Reshaping a minibinder for a cotton RNase H domain protein

A tryptophan sits in a loop at one edge of the site studied here, close to an arginine on a beta strand, and nonpolar patches on helices flank that strand. The target is an RNase H type-1 domain-containing protein from Gossypium (cotton), possibly one domain of it, and the binder has 79 residues. Every structure and every effect on binding described here comes from a prediction model, not a laboratory test.

Target sequence: MVDSYCGNLLDKLASKKWLKFNVCGIELEDRAGCGGVLRNLEGVARAIFSSAVIANDTEEAKISAVKIALEVFLAMNWKSNESLFIELCSLLAFSWCVNKVLRPWSLQTALAEIEIAKMKVGNVVFSLADKKGNDMAFSLAMASVNQT

Starting binder: MLTREELEEKYGDFSSISASILIFELEDGSIFIKSENEPLIVTPDDAKEIEFGGFRIEIEVDEDREPLIIKSVEPIEEE

Computed backbone of the complex, before any changes:
Amino acid sequence: MVDSYCGNLLDKLASKKWLKFNVCGIELEDRAGCGGVLRNLEGVARAIFSSAVIANDTEEAKISAVKIALEVFLAMNWKSNESLFIELCSLLAFSWCVNKVLRPWSLQTALAEIEIAKMKVGNVVFSLADKKGNDMAFSLAMASVNQT
Amino acid sequence: MLTREELEEKYGDFSSISASILIFELEDGSIFIKSENEPLIVTPDDAKEIEFGGFRIEIEVDEDREPLIIKSVEPIEEE
Repeated sequence: MVDSYCGNLLDKLASKKWLKFNVCGIELEDRAGCGGVLRNLEGVARAIFSSAVIANDTEEAKISAVKIALEVFLAMNWKSNESLFIELCSLLAFSWCVNKVLRPWSLQTALAEIEIAKMKVGNVVFSLADKKGNDMAFSLAMASVNQT
Repeated sequence: MLTREELEEKYGDFSSISASILIFELEDGSIFIKSENEPLIVTPDDAKEIEFGGFRIEIEVDEDREPLIIKSVEPIEEE
């Protein structure tokens, strides 16, 4: 009974408490853009963004995408107990988010802002996505750099 | 459905978020859509294809269960 109850509760908590934000940042010539899609565990999109940003390279754009995703999630904070996966396609950007020792000097301010936002959200986990799993976020990022 | 004033009071000054498009679900099940210029609120009765902020957005709203389903978001082609 206890094991069955605990298993059932964890399944319900996982299915209702976790959301996943797929994010993408790109830099193309002298323009940069970010895209993101927030999904529940069933894959249903609950939020999106597409935003032009100022970034010197693609990795800075990807960090900006993480920052925007956290800001959007906080704006949706009407479900204050929900936990967040942020899923990136870049191993390098992922490693900077999870490992403070690896962070480049040029991104210290942006990553410090991300740390503050993570504390406001409460439960944030970063993960590394397959290329296929981030197609919509990539399309939204491309749309932001292609707009005139 | 929330008015523009209620939305800004509850979710803050969205003018500080510079985004081409931002879409998310509100507490009452309505859909907040923002471009750089103007927010738009869509009720469940208006669930369908929306063109906003240079994007074509297909939204399905489940009257009984799921308040927001974003099915597709595509940039509008100029040609």

In the starting model, the binder's first strand pairs with the target's strand through backbone hydrogen bonds to Ile48 and Ser50, and the target's Trp78 lies near the end of this pairing. Each candidate is made from and compared with the parent, the best design so far. Mutated residues always belong to the binder, and the residues they touch belong to the target.

Problem. Phe24 packs against the target's Ala47 and Met76, while Ser72 grazes Met136. Would you expect phenylalanine 24 to lysine and serine 72 to aspartate to loosen the binder's hold?

Solution. Yes, the predicted hold loosens, and the parent stays. The candidate has no reliable pose. Both mutations put charge beside nonpolar residues, which probably costs favorable contact with water.

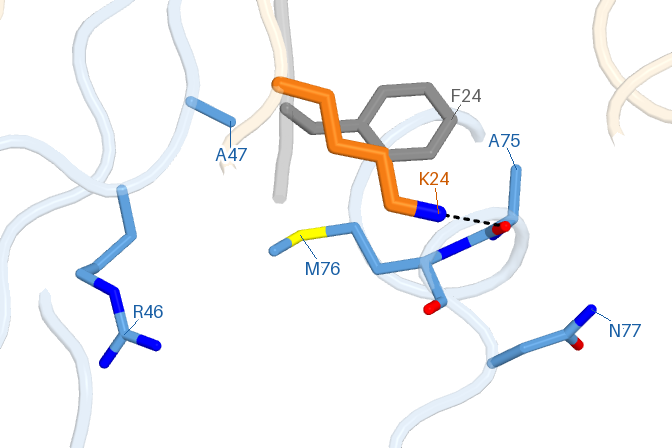
Phenylalanine 24 to lysine, with the old side chain gray, the new one orange, and target residues including Ala47 and Met76 blue. Only one of the repeated predictions is pictured each time, with dashes for its possible hydrogen bonds; the text counts only contacts that most of the models share.

Problem. Ile23 packs on the target's Ile48 and shares backbone hydrogen bonding with it; Phe24 rests on Ala47 and Met76. Do isoleucine 23 to methionine and phenylalanine 24 to leucine reduce predicted binding?

Solution. Yes, they reduce it, and both are dropped. The model cannot place the binder with confidence. Both residues remain nonpolar, so shape may matter, or methionine may support the strand less well than isoleucine.

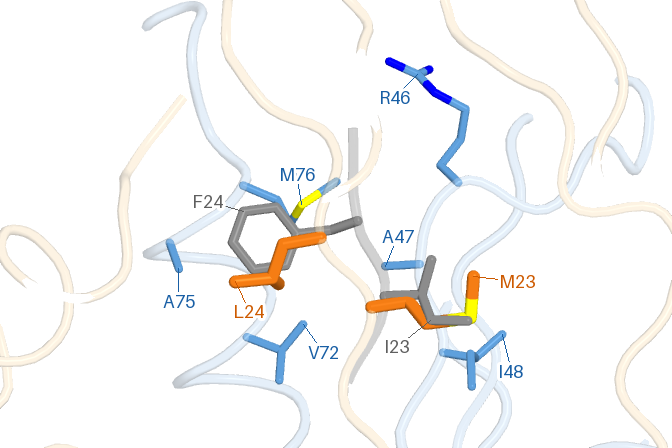
Isoleucine 23 to methionine and phenylalanine 24 to leucine, near the target's Ala47, Ile48 and Met76.

Problem. Ala19, in a loop, brushes the target's Ser50 and Ser51, and Ile21 both packs and pairs with Ser50. With alanine 19 to lysine and isoleucine 21 to alanine, how would the binder fare?

Solution. Likely worse than the parent, which is kept. No dependable pose emerges. Alanine removes much of the side chain at 21 and is a poorer strand former, though the lysine could also be responsible.

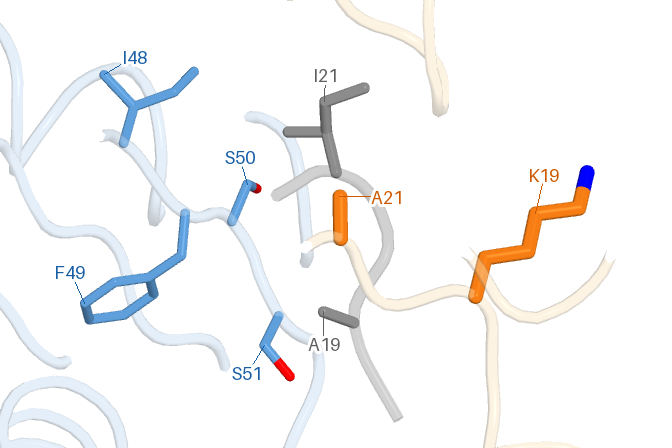
Alanine 19 to lysine and isoleucine 21 to alanine, overlaid on the parent's pose by the target's Ser50 and Ser51.

Problem. Ile23 sits on the target's Ile48, and Leu68 lightly touches Val44, Ala45 and Arg46. What happens to predicted binding with isoleucine 23 to tyrosine and leucine 68 to aspartate?

Solution. It gets weaker, so the parent stands. The pose becomes uncertain. A ring may crowd the paired strands, and aspartate tends to suit strands poorly.

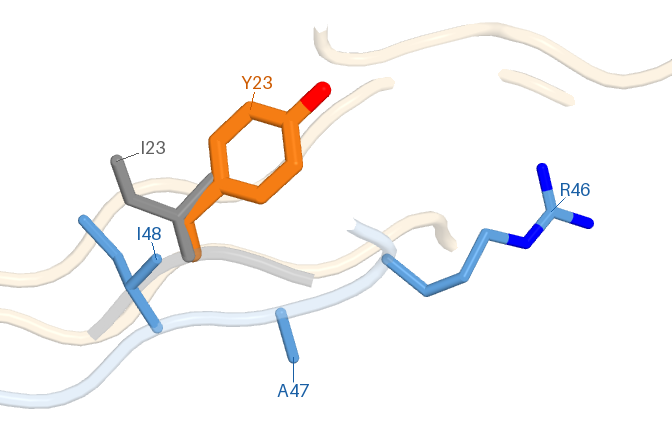
Isoleucine 23 to tyrosine, beside the target's Arg46, Ala47 and Ile48.

Problem. Ile23 contacts the target's Ile48, whereas Glu66 has no steady partner. Which direction does predicted binding move with isoleucine 23 to tryptophan and glutamate 66 to glutamine?

Solution. Downward, and neither mutation is kept. No convincing complex forms in the model. The bulky tryptophan is the likelier cause, since it replaces a residue in direct contact.

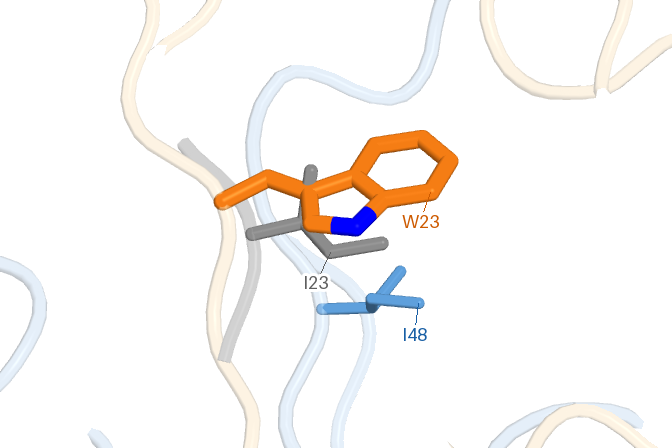
Isoleucine 23 to tryptophan, next to the target's Ile48.

Problem. Two loop residues only skim the target, Ala19 at Ser50 and Ser51, and Gly54 at Gln147. Explain briefly how alanine 19 to leucine and glycine 54 to leucine change predicted binding.

Solution. They erode it, and the parent remains. The binder's placement is unresolved. Glycine allows backbone angles that leucine disfavors, so the loop at 54 may be strained; leucine may also fit poorly at 19.

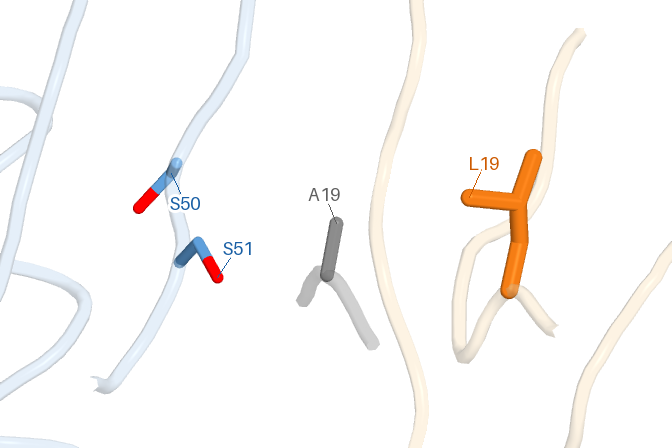
Alanine 19 to leucine, laid onto the parent's pose near the target's Ser50 and Ser51.

Problem. Glu27 leans on the target's Trp78. Ile70 pairs with the backbone of Ala45 and packs on Ala45, Ala47 and Ile48. Would you expect glutamate 27 to phenylalanine and isoleucine 70 to lysine to loosen the hold?

Solution. Yes, it is predicted to loosen, and both are discarded. There is no trustworthy pose. A charge on the nonpolar patch beneath position 70 could outweigh anything phenylalanine gains near the tryptophan.

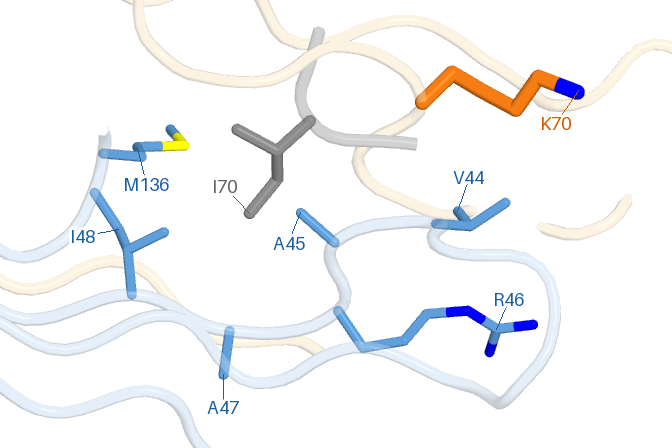
Isoleucine 70 to lysine, superposed on the parent's pose by the target's Ala45, Ala47 and Ile48.

Problem. Ile21 lies against the target's Ser50, and Pro75 against Ala143. Do isoleucine 21 to valine and proline 75 to tyrosine reduce predicted binding?

Solution. Yes, they reduce it, leaving the parent in place. The model settles on no clear pose. Valine may be too short at 21, but this candidate alone cannot separate the two mutations.

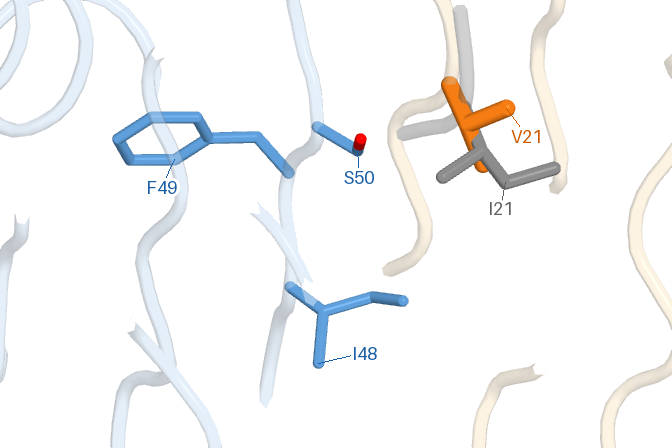
Isoleucine 21 to valine, near the target's Ile48, Phe49 and Ser50.

Problem. Ser20 and Ile23 pair with the target's backbone at Ser50 and Ile48, respectively. Were the binder to carry serine 20 to asparagine and isoleucine 23 to histidine, how would it compare?

Solution. Likely worse, so the parent is retained. The pose is again doubtful. Asparagine is a weak strand former and histidine brings a polar ring to Ile48, so either might disturb the pairing.

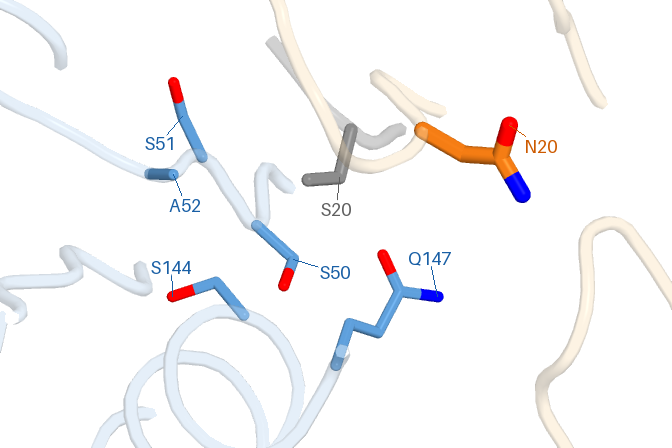
Serine 20 to asparagine, with the target's Ser50, Ser51, Ala52 and Gln147.

Problem. Ile21 packs on the target's Ser50, and Leu22 on Val72 in a helix. What happens to predicted binding with isoleucine 21 to threonine and leucine 22 to asparagine?

Solution. It weakens, and the candidate is set aside. No firm placement is found. Both replacements are polar, which probably undermines the nonpolar packing around the strand.

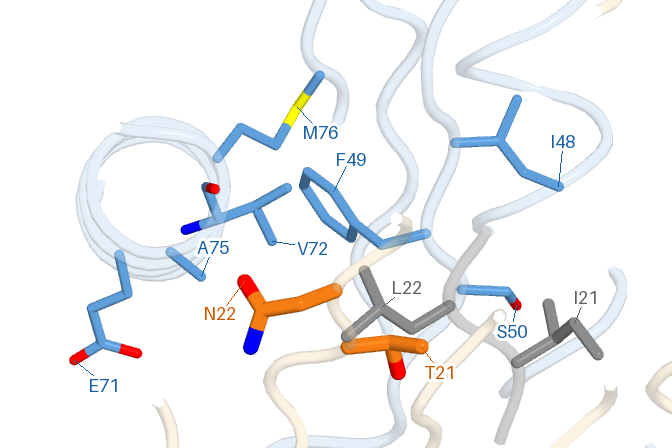
Isoleucine 21 to threonine and leucine 22 to asparagine, overlaid on the parent's pose near the target's Ser50 and Val72.

Problem. Leu68 grazes the target's Val44, Ala45 and Arg46, while Val73 nestles among Ile48, Met136 and Leu140. Which way does predicted binding move with leucine 68 to isoleucine and valine 73 to leucine?

Solution. Downward, and the parent stays. These conservative mutations leave no reliable pose. Perhaps the space around position 73 is too tight for leucine.

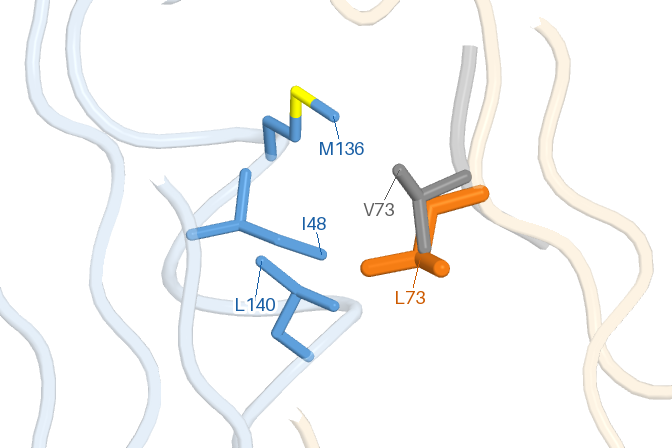
Valine 73 to leucine, laid onto the parent's pose among the target's Ile48, Met136 and Leu140.

Problem. Ile21 packs and pairs with the target's Ser50, and Pro75 touches Ala143. How do isoleucine 21 to leucine and proline 75 to tyrosine change predicted binding?

Solution. They boost it, and this candidate becomes the parent. Leu21 keeps the backbone bond but not the packing on Ser50, Tyr75 has no steady contact, and the binder's Val73 loses Leu140, so the contacts do not explain the gain. The earlier candidate with Tyr75 differs only in having Val21, which shows that leucine is preferred to valine in this setting. Tyrosine's own contribution remains unknown.

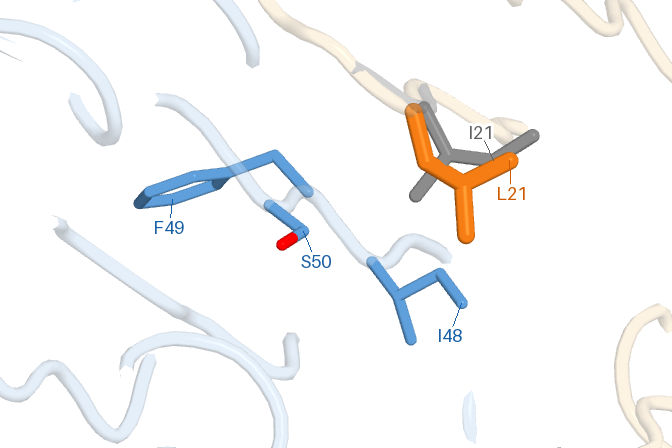
Isoleucine 21 to leucine, beside the target's Ile48, Phe49 and Ser50.

Problem. Phe24 now covers the target's Ala47, Ala75 and Met76. Glu25 forms a salt bridge and backbone pairing with Arg46, plus a hydrogen bond with Trp78. Would you expect phenylalanine 24 to isoleucine and glutamate 25 to isoleucine to loosen the hold?

Solution. No, the predicted hold tightens, and both are carried forward. The pose shifts: Ile24 packs on Met76, and Ile25 packs on Ala45 and Arg46 while keeping the backbone pairing. The binder's Met1, Leu2 and Glu6 reach the target's Arg46, Met76 and Lys79, respectively, although salt bridges to Arg46 are lost from both position 25 and the binder's Glu66. Isoleucine branches close to the backbone and favors strands, so the pair may steady the binder's edge enough to repay those losses.

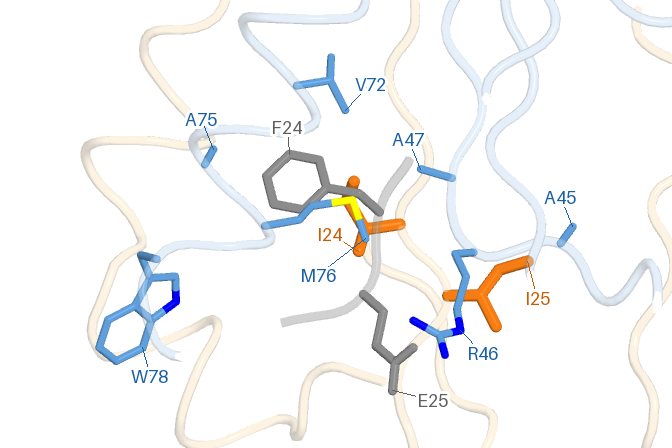
Phenylalanine 24 to isoleucine and glutamate 25 to isoleucine, with the target's Ala45, Arg46, Met76 and Trp78.

Problem. Lys10, in the binder's helix, lies on the target's Trp78, and Leu22 on Val72. Do lysine 10 to glutamate and leucine 22 to lysine reduce predicted binding?

Solution. Yes, by a large margin, and both are rejected. The model loses any confident pose. Burying a charge against Val72 is a plausible cause, in keeping with the earlier asparagine at 22, though reversing the charge beside Trp78 may contribute.

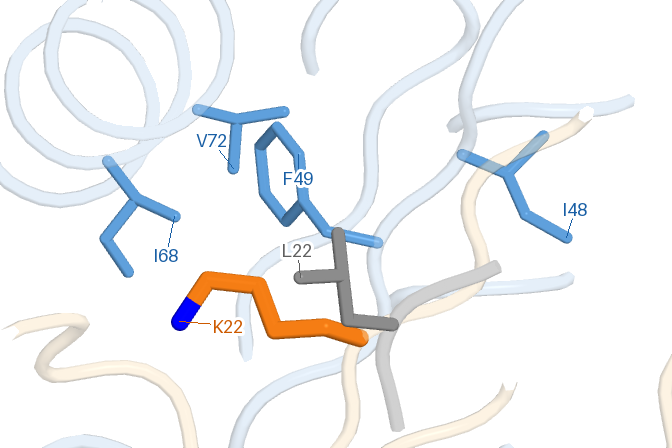
Leucine 22 to lysine, among the target's Ile48, Phe49, Ile68 and Val72.

Problem. Met1 packs on the target's Arg46, and Ile17 on Val72. With methionine 1 to glutamate and isoleucine 17 to tyrosine, how would the binder fare?

Solution. Likely far worse than the parent, which stands. Glu1 only brushes Lys79, and Tyr17 packs on Glu71 instead of Val72. The binder's Tyr11 gains Ala75 and Met76, and its Ala19 gains a hydrogen bond with Ser51, but its Leu2 and Phe14 lose Met76 and its Glu6 loses Lys79. The rearranged packing seems a poor trade, though either mutation could be driving it.

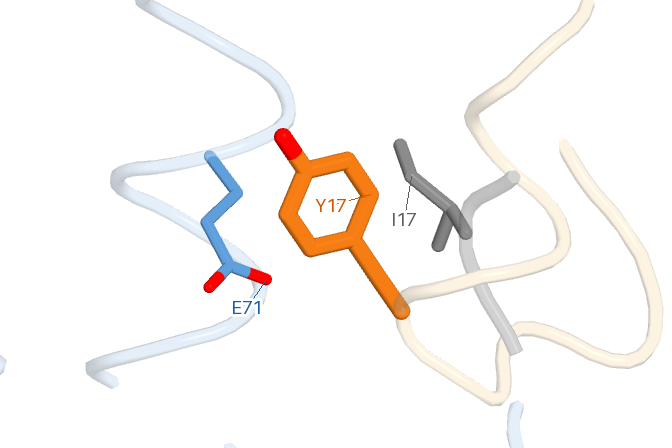
Isoleucine 17 to tyrosine by the target's Glu71, with the parent laid onto the new pose.

Problem. Ala19 skims the target's Ser50 and Ser51, and Ile25 packs on Ala45 and Arg46. What happens to predicted binding with alanine 19 to glycine and isoleucine 25 to glutamate?

Solution. It gets weaker, so the parent is kept. Gly19 makes no lasting contact, while Glu25 restores the salt bridge to Arg46. The pose shifts, bringing the binder's Val73 onto Met136 but undoing the contacts that its Met1, Leu2 and Glu6 had gained. This suggests that isoleucine at 25 supports the better pose, although a more flexible loop at 19 could also hurt.

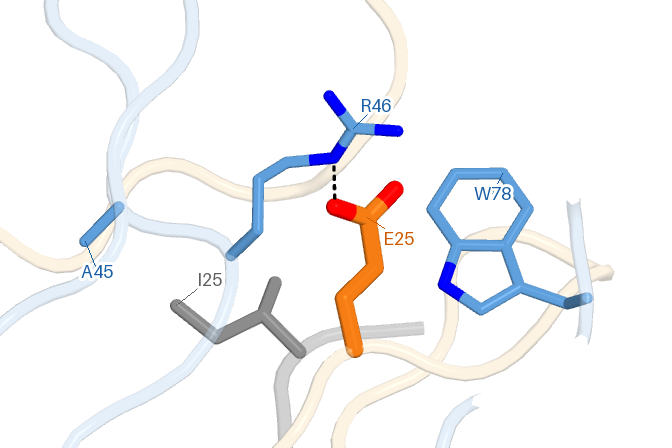
Isoleucine 25 to glutamate, near the target's Ala45, Arg46 and Trp78.

Problem. Lys10 rests on the target's Trp78, and Phe55 on Ala143. Which direction does predicted binding move with lysine 10 to methionine and phenylalanine 55 to tryptophan?

Solution. It stays roughly flat, and the parent is unchanged. Met10 still packs on Trp78, and Trp55 keeps Ala143 while also reaching Ser50. A long, uncharged chain apparently serves at 10, and the added contact brings no evident net benefit.

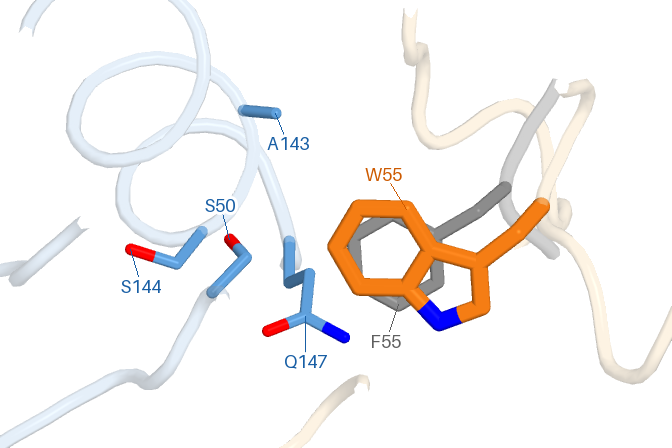
Phenylalanine 55 to tryptophan, with the target's Ser50, Ala143 and Gln147.

Problem. Ala19 makes only glancing contact with the target's Ser50 and Ser51, and the binder's Glu79 has no steady partner. How do alanine 19 to valine and glutamate 79 to glutamine change predicted binding?

Solution. They boost it, giving a new parent. Val19 packs on Ser51, the binder's Ile17 gains Glu71, and Gln79 still makes no steady contact. Valine is the likelier contributor, perhaps filling a space too small for the leucine and lysine tried on an earlier parent, but it is not tested alone.

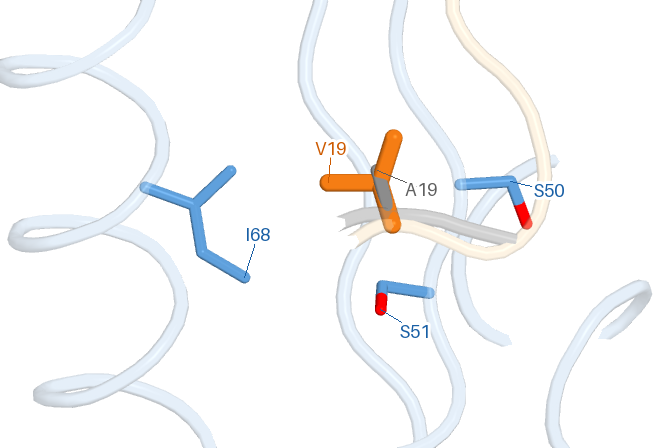
Alanine 19 to valine, beside the target's Ser50, Ser51 and Ile68.

Problem. Ile23 packs and pairs with the target's Ile48, while the binder's Glu78 makes no steady contact. Would you expect isoleucine 23 to alanine and glutamate 78 to proline to loosen the hold?

Solution. Yes, the predicted hold loosens, and neither is kept. Ala23 retains both kinds of contact with Ile48, and Pro78 finds no steady partner, so the contacts give no clear explanation. Alanine may simply cover less surface and support the strand less well.

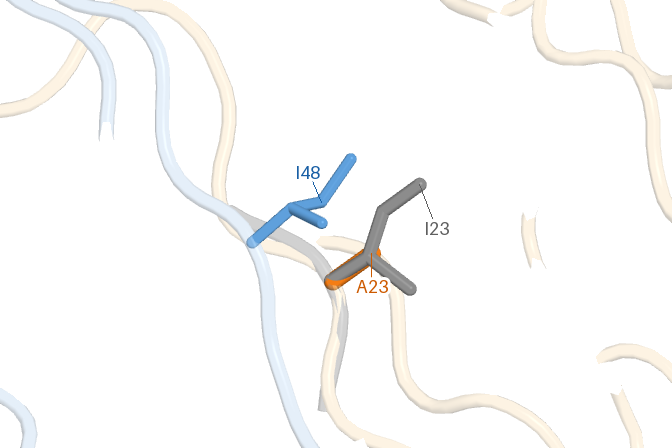
Isoleucine 23 to alanine, against the target's Ile48.

The best design overall carries Val19, Leu21, Ile24, Ile25, Tyr75 and Gln79. It is predicted to bind far better than the start, with a confidently modelled interface.

Final binder: MLTREELEEKYGDFSSISVSLLIIILEDGSIFIKSENEPLIVTPDDAKEIEFGGFRIEIEVDEDREPLIIKSVEYIEEQ

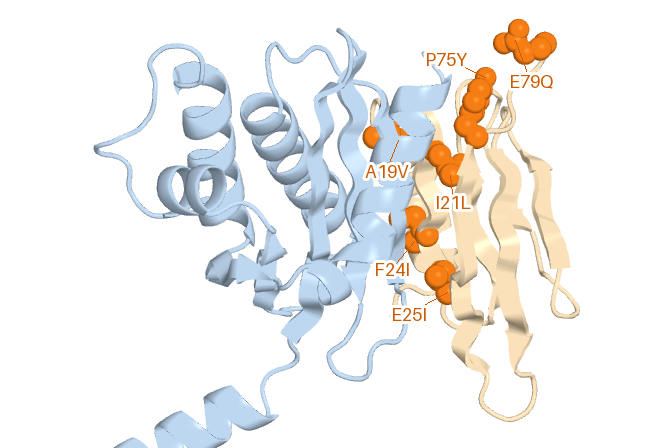
The final complex, with the target pale blue, the binder pale orange, and side chains that differ from the start as orange spheres.

The predictions favor a binder strand that pairs with the target's backbone at Arg46, Ile48 and Ser50 and carries medium-sized nonpolar side chains. On the binder, that means leucine at 21 by Ser50, leucine at 22 on Val72, and isoleucines at 23, 24 and 25 on Ile48, Met76 and Arg46, respectively. Compact valine suits the approach to Ser51 from position 19.

Around this strand, the favored design keeps nonpolar residues at binder positions 14, 17, 55, 70 and 73, against the target's helices and Ile48, and a long side chain at 10 on the target's Trp78. Because mutations come in pairs, these preferences are inferences. The predictions argue against charged or polar residues on the nonpolar patches, against either enlarging or trimming Ile23, and against pursuing a salt bridge to Arg46 at the expense of packing.